User: My target is a YhcG N-terminal domain-containing protein from Bacteroidota, and I have an 88-residue minibinder for it.

Target sequence: MERALHNIDENLLESIKHIFLNARKNVTQKINQDLILTYWQIGKEIVETEQKNNIDNQTSRQIILNLSKQLTNEIGKGFSRSNLFNMRKFYIEYPNVQTLSGHLGNKPTGI

Starting binder: SEEIREEFLKDLRELMKKYGMSEESIEKILSFYREQGPDTPDEFALVAYGALIDYVAEYGEGEENNEKNEKLFDDLLEILRKARKKLQ

The predicted pose of the binder on its target:
């Protein structure tokens, strides 16, 4: 009886731990996947705006400098000049990620 | 394929070491990458670019780091292009 109750307690503990930790992991993975896609989407918005307005590289640099200042002020860290340039570069090199991201956003564990 | 993914992860680890990232940060990024399980060139890029942009947002924000961070991502593109060619 005492051994049976101890085994029941251990199994219940492990089940509750599994349920809670898996839920936390899934939320964290979803947040990370959303942030990754957002960086690509920011790059897309920058590039498409530049193309729509026929913006040259020198003007693009000024736009990104101004965006960096304004986004840092309004939202916070993560919008350095280099990060915005790298988001832009990400979209230029991989312009088709958005087609796949619809599937990725629904995956709890992997791409 | 699995062989190509492991080769890319080796290249990514060496890249992160080259730019002085701590072993803790390197292992977090590689663990995140393996948890995502990317299979296609676009998925390789999405996970690797995203993880490194997020790392720079957390640890590399100073203006003194802008040139280094841009070179980091130039080097990242080279290993991503290498993997993309092998995945064709």
């Amino acid at each position: 009886m005492e051994r049976a109750l101890h085994n029941i307690d251990e199994n219940l503990l492990e089940s509750i731990k599994h349920i809670f930790l898996n839920a936390r992991k899934n939320v964290t993975q979803k947040i990370n996947q959303d942030l990754i896609l957002t960086y690509w989407q920011i790059g897309k918005e920058i590039v498409e705006t530049e193309q729509k307005n026929n913006i040259d590289n020198q003007t693009s640099r000024q736009i990104i400098l101004n965006l960096s200042k304004q986004l840092t002020n309004e939202i916070g860290k993560g919008f350095s000049r280099s990060n915005l340039f790298n988001m832009r570069k990400f979209y230029i090199e991989y312009p088709n990620v958005q087609t796949l991201s619809g599937h990725l956003g629904n995956k709890p564990t992997g791409i | 394929s699995e062989e190509i993914r492991e080769e890319f992860l080796k290249d990514l680890r060496e890249l992160m070491k080259k730019y002085g990232m701590s072993e803790e940060s390197i292992e977090k990024i590689l663990s995140f990458y393996r948890e995502q399980g990317p299979d296609t060139p676009d998925e390789f890029a999405l996970v690797a670019y995203g993880a490194l942009i997020d790392y720079v947002a957390e640890y590399g924000e100073g203006e003194e780091n802008n040139e280094k961070n841009e070179k980091l991502f130039d080097d990242l593109l080279e290993i991503l292009r290498k993997a993309r060619k092998k995945l064709q």

What is the site like?

Advisor: It is mostly helical, with a hydrophobic patch formed by target I36, F90, Y94, V97, L100 and L104. Binder helix 3 lies across this patch, flanked by helices 2 and 4. Binder E61 and N66 hydrogen-bond to the target's G78–S82 stretch, while helix 4 forms salt bridges with target K89 and E93. All structures and binding effects here are computed, not measured.

User: Rate the binder mutations Q36E, Y49F, V56I and N69I together: do they help, hurt or change nothing?

Advisor: They are predicted to hurt badly. In the parent sequence, meaning the best design so far, Q36 hydrogen-bonds to target Q33 and Y49 rests against target N86 and F90. The variant cannot be placed reliably, so its contacts cannot show which mutation is responsible.

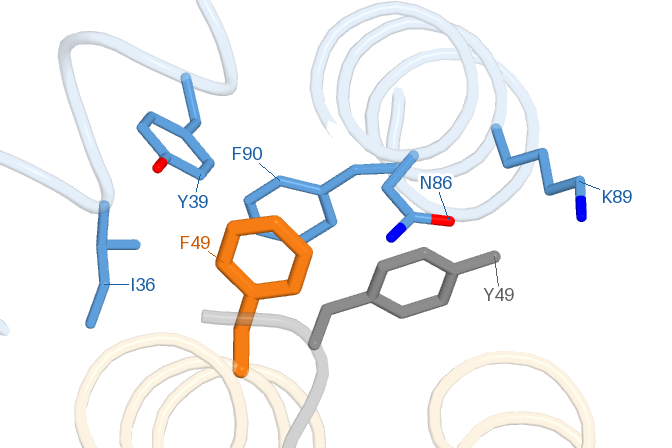
Binder Y49F is shown near target N86 and F90, with the old side chain gray, the new one orange and target residues blue. Dashes in these pictures mark polar contacts in a single prediction; the text follows the consensus of the predictions, so the two can differ.

User: Where does a variant with Y49T, D54S, N66V and E70R land relative to the parent sequence?

Advisor: Far below it in predicted binding, with no dependable pose. It removes binder Y49's ring and replaces the side chains that hydrogen-bond to target Y39 and S82, those of binder D54 and N66. E70R also reverses a charge beside target S82. Any of these could contribute.

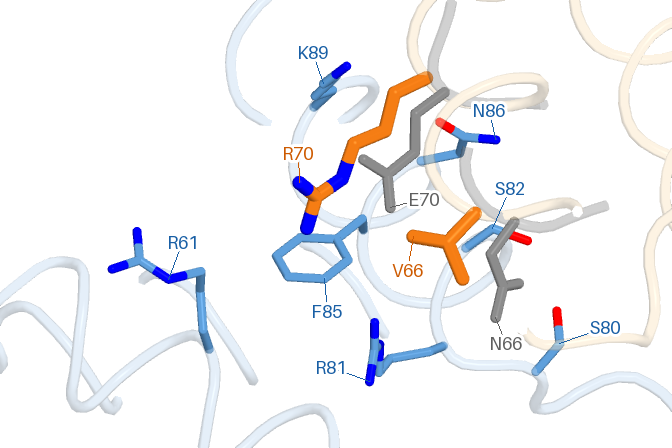
Binder E70R and N66V are shown with target R81, S82 and F85.

User: Would V56I with E70L be worth keeping?

Advisor: Yes, predicted binding improves, and this becomes the parent sequence. Binder I56 still meets target N83, and L70 still meets target S82, but both are more hydrophobic and may fit more snugly. Elsewhere, binder E67 gains a salt bridge to target R81 and binder N69 a backbone hydrogen bond to target N86, while binder L80 leaves target Y94. Neither mutation can be credited alone.

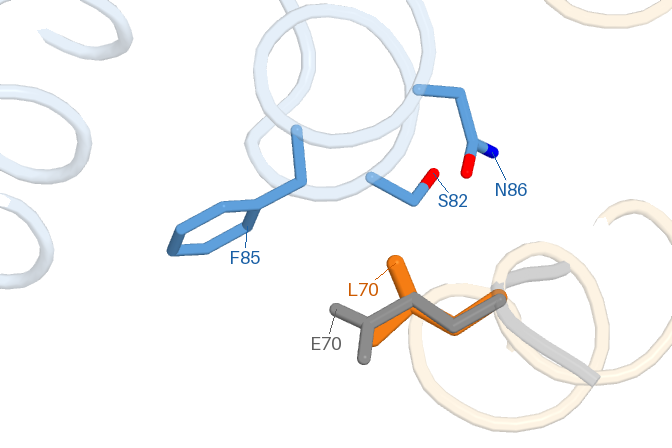
Binder E70L appears beside target S82, F85 and N86.

User: Is D39N with D74G an improvement?

Advisor: No, it is a large predicted step backward, and its placement is uncertain. Binder D39, in a loop, pairs with target K107, and D74, in helix 4, with target K89. Both charges are removed, and glycine may also loosen the helix.

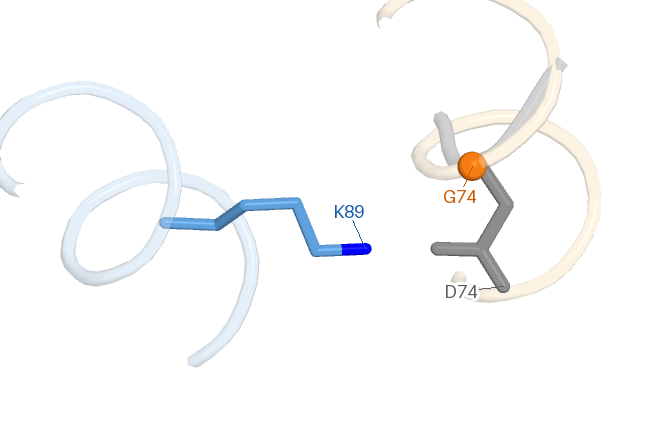
Binder D74G is overlaid on the earlier pose beside target K89.

User: How would you describe the impact of A45T, L46K, I53V and R84L?

Advisor: Strongly negative in the prediction, which finds no convincing pose. Binder L46 nestles among target I36, L37, F90, V97, L100 and L104, where burying a lysine's charge is probably costly. The others may matter too, since binder A45 and R84 touch target Y94, and I53 touches target Y39 and M87.

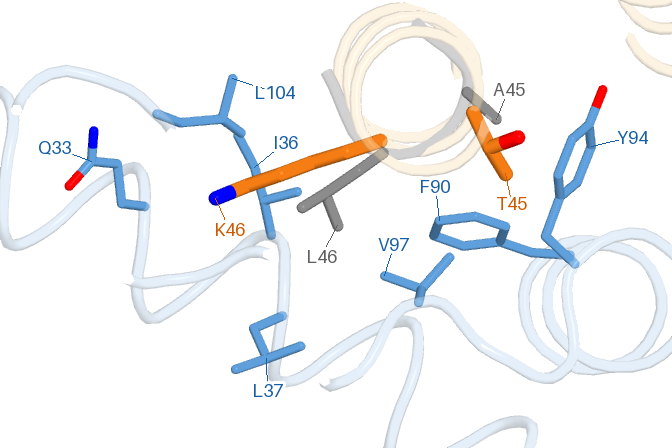
Binder L46K and A45T are overlaid on the earlier pose among target I36, F90 and Y94.

User: Could E43N with E61L boost affinity?

Advisor: No, predicted affinity drops, and the binder shifts. Binder E43 lies against target L100 and L104 and pairs with K107, whereas N43 holds no lasting contact. Binder loop residue E61 hydrogen-bonds to target S80 and the G78 backbone, which leucine's side chain cannot do. Both sites seem to lose a polar anchor.

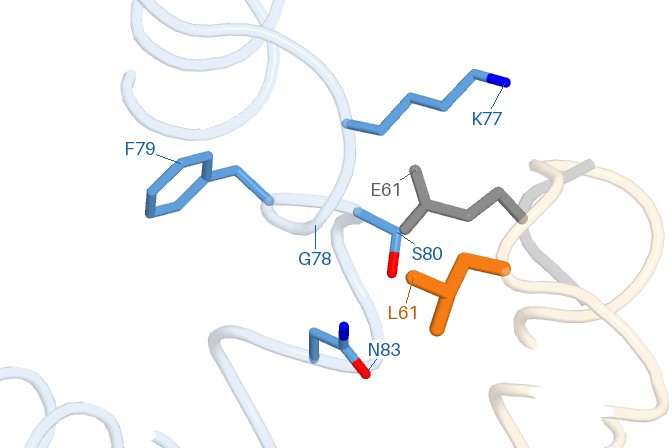
Binder E61L is shown with target K77, G78 and S80.

User: How do you rate A51R, A57L, L77G and L80R?

Advisor: They hurt predicted binding severely, despite new contacts. Binder R51 makes a backbone hydrogen bond with target N32, L57 meets target G78, and R80 pairs with target E93. However, G77 loses leucine's contact with target E93, and the binder moves, giving up contacts with target I36, V97 and L104. Added bulk and a glycine within helix 4 may disturb the fit.

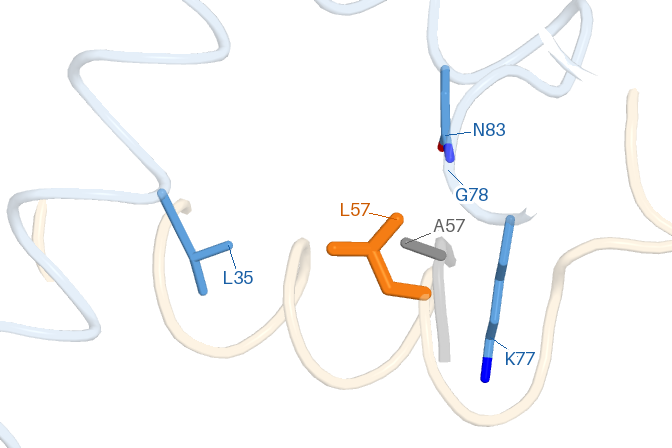
Binder A57L appears near target K77, G78 and N83.

User: Where does Q36Y with E61L land?

Advisor: Far below the parent sequence, as modelled. Binder Q36, in helix 2, hydrogen-bonds to target Q33 and, backbone to backbone, to G105. Tyrosine leans on target L104 instead, while binder L61 has no stable contact. Losing hydrogen bonds at both sites plausibly outweighs the new packing.

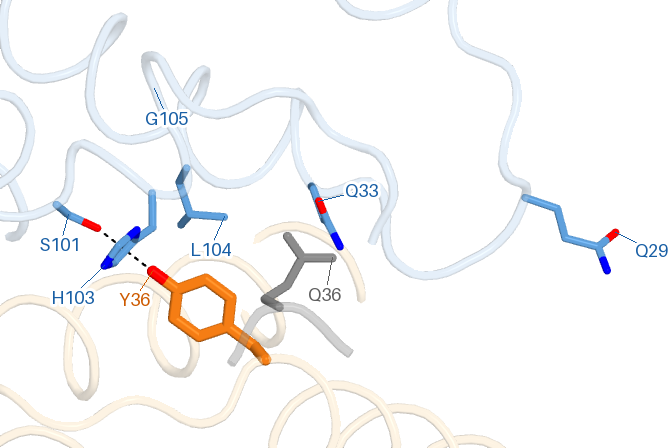
Binder Q36Y is shown with target Q33, L104 and G105.

User: Would I53T with E61D be worth adopting?

Advisor: Not especially; predicted binding hardly changes, so the parent sequence stays. Binder T53 keeps target Y39 but loses M87 and the backbone bond with N83. The shorter binder D61 lets go of target G78 yet still hydrogen-bonds to S80, which may explain why it is tolerated.

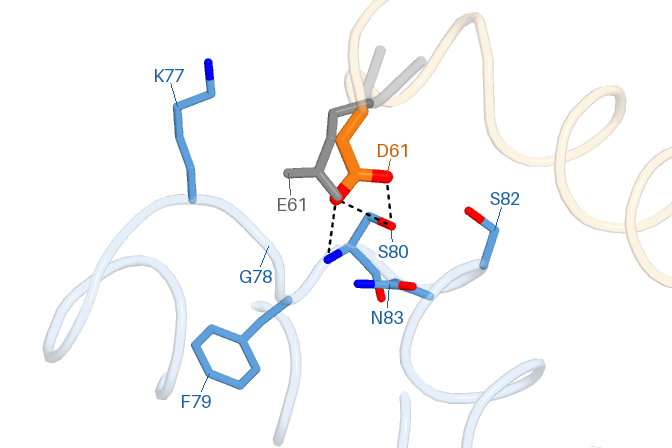
Binder E61D appears beside target G78, F79 and S80.

User: Do E43D, G50N, E67D and R84K improve on the parent sequence?

Advisor: No, they are a major predicted setback, without a trustworthy pose. Shortening binder E43 and E67 may strain their salt bridges to target K107 and R81. G50N adds bulk close to target I36 and Y39, and R84K alters a neighbour of target Y94. Their effects cannot be separated.

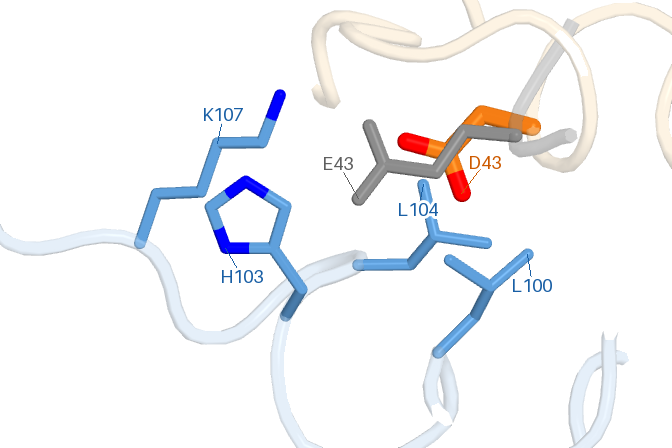
Binder E43D is overlaid on the earlier pose near target L100, L104 and K107.

User: What is the impact of D54V alone?

Advisor: Positive, according to the prediction, and it joins the parent sequence. Binder D54, in helix 3, hydrogen-bonds to target Y39, while valine makes no persistent contact, so the local contacts do not explain the gain. Perhaps the bond does not repay the cost of partly burying a charge. Packing also rearranges: binder Y49 gains target I36 and L80 regains target Y94, while binder F32 loses target I36.

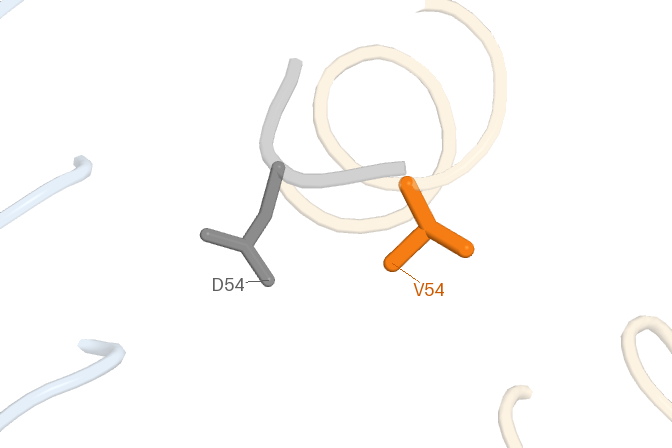
Binder D54V is shown with the old binder laid onto the new pose and no target residue near enough to draw.

User: Could Q36L, I53V, L70K and F73K strengthen binding?

Advisor: No, they are expected to weaken it greatly, and no clear pose emerges. Binder F73 lies against target N86, K89 and F90, and L70 against target S82. Lysines there replace hydrophobic surface with positive charge near an already basic stretch. I53V also trims a contact point for target I36 and Y39, whereas binder Q36 only grazes the target in this parent.

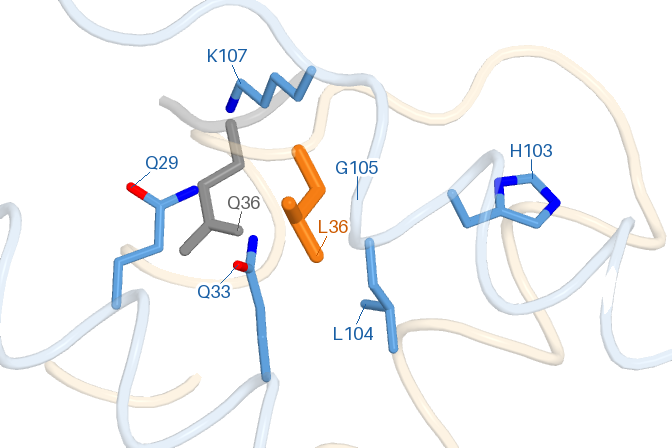
Binder Q36L is shown near target Q29, Q33 and L104.

User: Rate L46F: helps, hurts or neutral?

Advisor: Neutral in the prediction, so leucine stays. Binder L46 currently touches target I36 and L100, and phenylalanine also reaches L37, W40, F90 and L104. Meanwhile binder Y49 loses target I36 and Y39. The patch seems to accept a ring, but at a neighbour's expense.

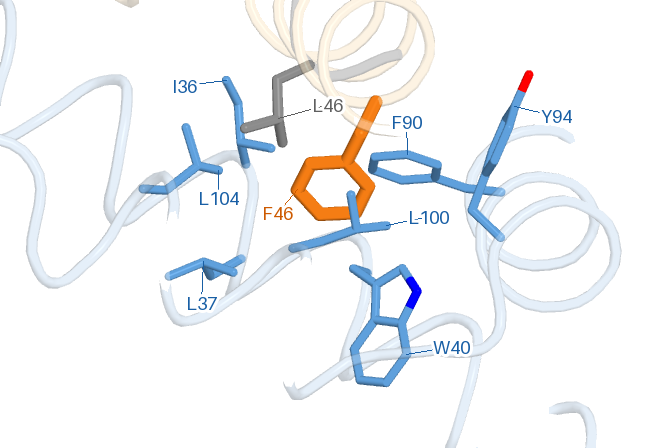
Binder L46F sits among target I36, W40, F90 and L100.

User: Where does L80H land relative to the parent sequence?

Advisor: Far below it in computed binding. Binder L80, in helix 4, rests on target Y94, and histidine keeps that contact and adds a hydrogen bond. Yet the pose shifts, separating binder D42 from target L100 and binder Y49 from target Y39. Accommodating the polar ring may pull the wider interface out of place.

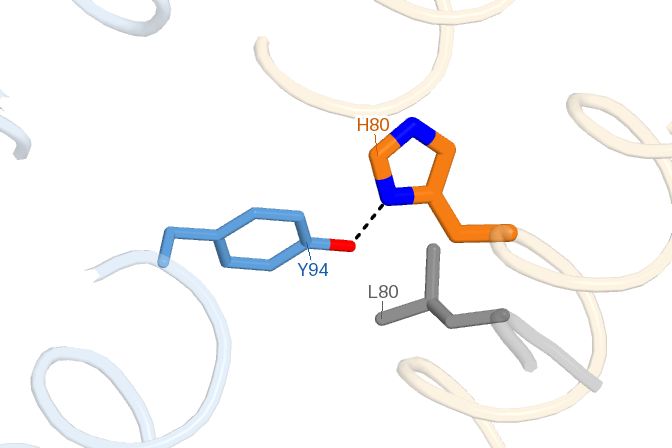
Binder L80H appears beside target Y94.

User: Would L46W with R81N be worth keeping?

Advisor: No, predicted binding declines. Tryptophan retains target I36 and L100 and adds F90, Y94 and L104, but the binder shifts and its Y49 loses target I36 and Y39. R81N removes the salt bridge to target E93. Crowding, the lost charge pair or both could be responsible.

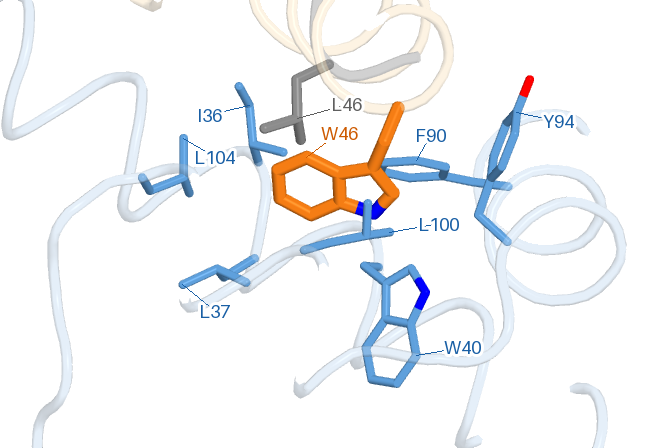
Binder L46W is shown among target I36, F90, Y94 and L104.

User: Is A45L with L77E an improvement?

Advisor: No, it is predicted to be much worse, with no reliable placement. Binder A45 sits against target Y94, where leucine may not fit. Binder L77 touches target E93, so glutamate there would probably bring like charges together.

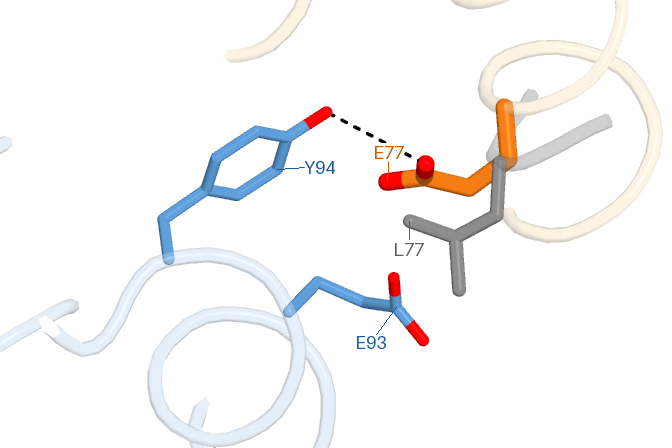
Binder L77E appears with target E93 and Y94.

User: How would you describe the impact of E43D with I56M?

Advisor: Sharply negative, as computed. Binder position 43 trades target L104 for H103, while methionine, like isoleucine, only brushes target N83. Binder D42 also loses target L100, and Y49 loses target I36. The shorter acid may fit this edge poorly, though the pair does not isolate it.

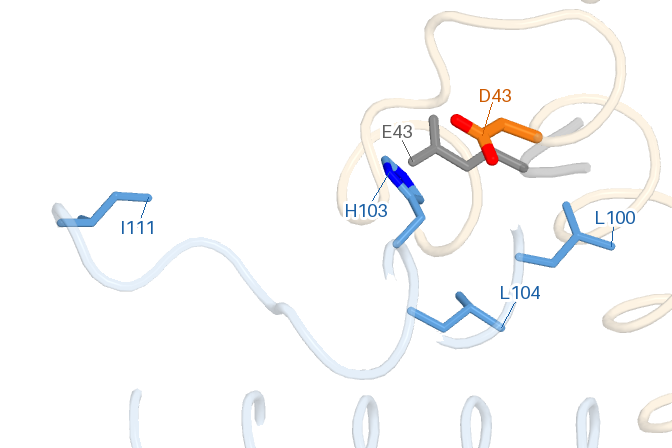
Binder E43D is shown near target L100, H103 and L104.

User: Could D42W, I53D, N66Q and L70D boost affinity?

Advisor: No, predicted affinity falls steeply, and the pose is unresolved. Aspartates replace binder I53, against target I36 and Y39, and L70, against target S82, probably spoiling their packing. D42W adds bulk beside target L100, and N66Q lengthens a hydrogen-bonding partner of target S82.

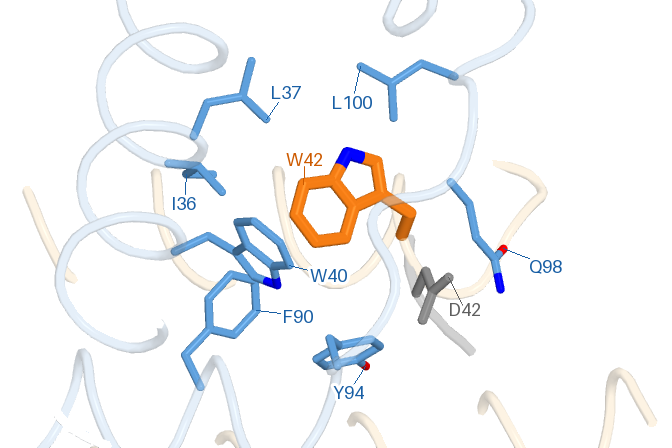
Binder D42W appears with target W40, Y94 and L100.

User: How do you rate Y33F, V54N, N66E and I79L?

Advisor: They help predicted binding and are carried forward. Binder N54 restores the hydrogen bond to target Y39 without aspartate's charge. Binder E66 keeps asparagine's hydrogen bonds to target S82 and puts an acid beside target R81, although binder E67 loses its salt bridge there. Binder F33 and L79 make no sustained target contact. The gain belongs to the group as a whole.

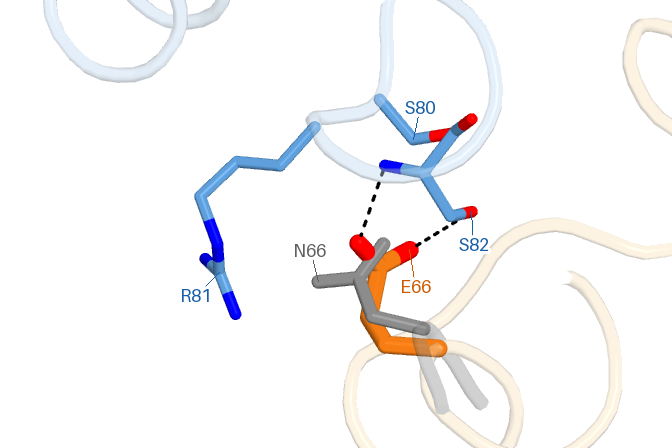
Binder N66E is shown with target S80, R81 and S82.

User: Which design is best overall, and what does this target want?

Advisor: That last variant is best, with a confidently modelled interface and far better predicted binding than the start. It carries Y33F, D54N, V56I, N66E, E70L and I79L.

Final binder: SEEIREEFLKDLRELMKKYGMSEESIEKILSFFREQGPDTPDEFALVAYGALINYIAEYGEGEENEEKNLKLFDDLLELLRKARKKLQ

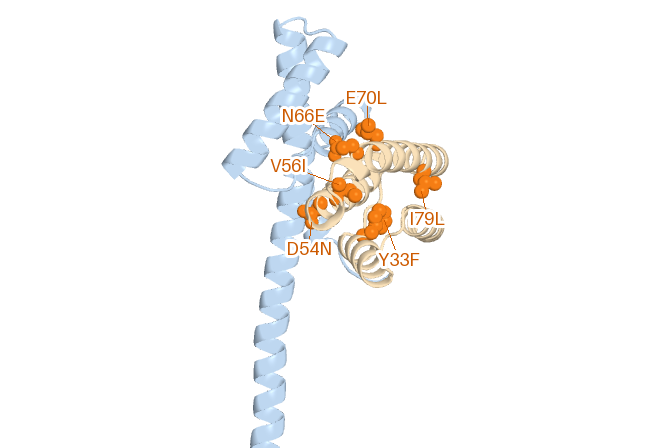
The final complex shows the target in pale blue and the binder in pale orange, with side chains changed from the start as orange spheres.

The predictions favor a hydrophobic centre on binder helix 3: leucine or phenylalanine at 46 against target I36 and F90, supported by small A45, aromatic Y49 and I53. Near target Y39, they prefer an uncharged residue at binder 54. Binder F32, I56, L70, F73, L77 and L80 extend the packing.

Around that centre, they favor polar partners: binder Q36 for target Q33, an acid at 61 for target S80, and glutamate or asparagine at 66 for target S82. The best design also pairs binder D39 and E43 with target K107, D74 with target K89, and R81 with target E93.

They disfavor histidine at binder 80 and, less certainly because the mutations come in groups, charges at the packing positions, glycine in helix 4, leucine at 61 and a shorter side chain at 43. Extra local contacts bring no predicted benefit in the variants that shift the whole binder.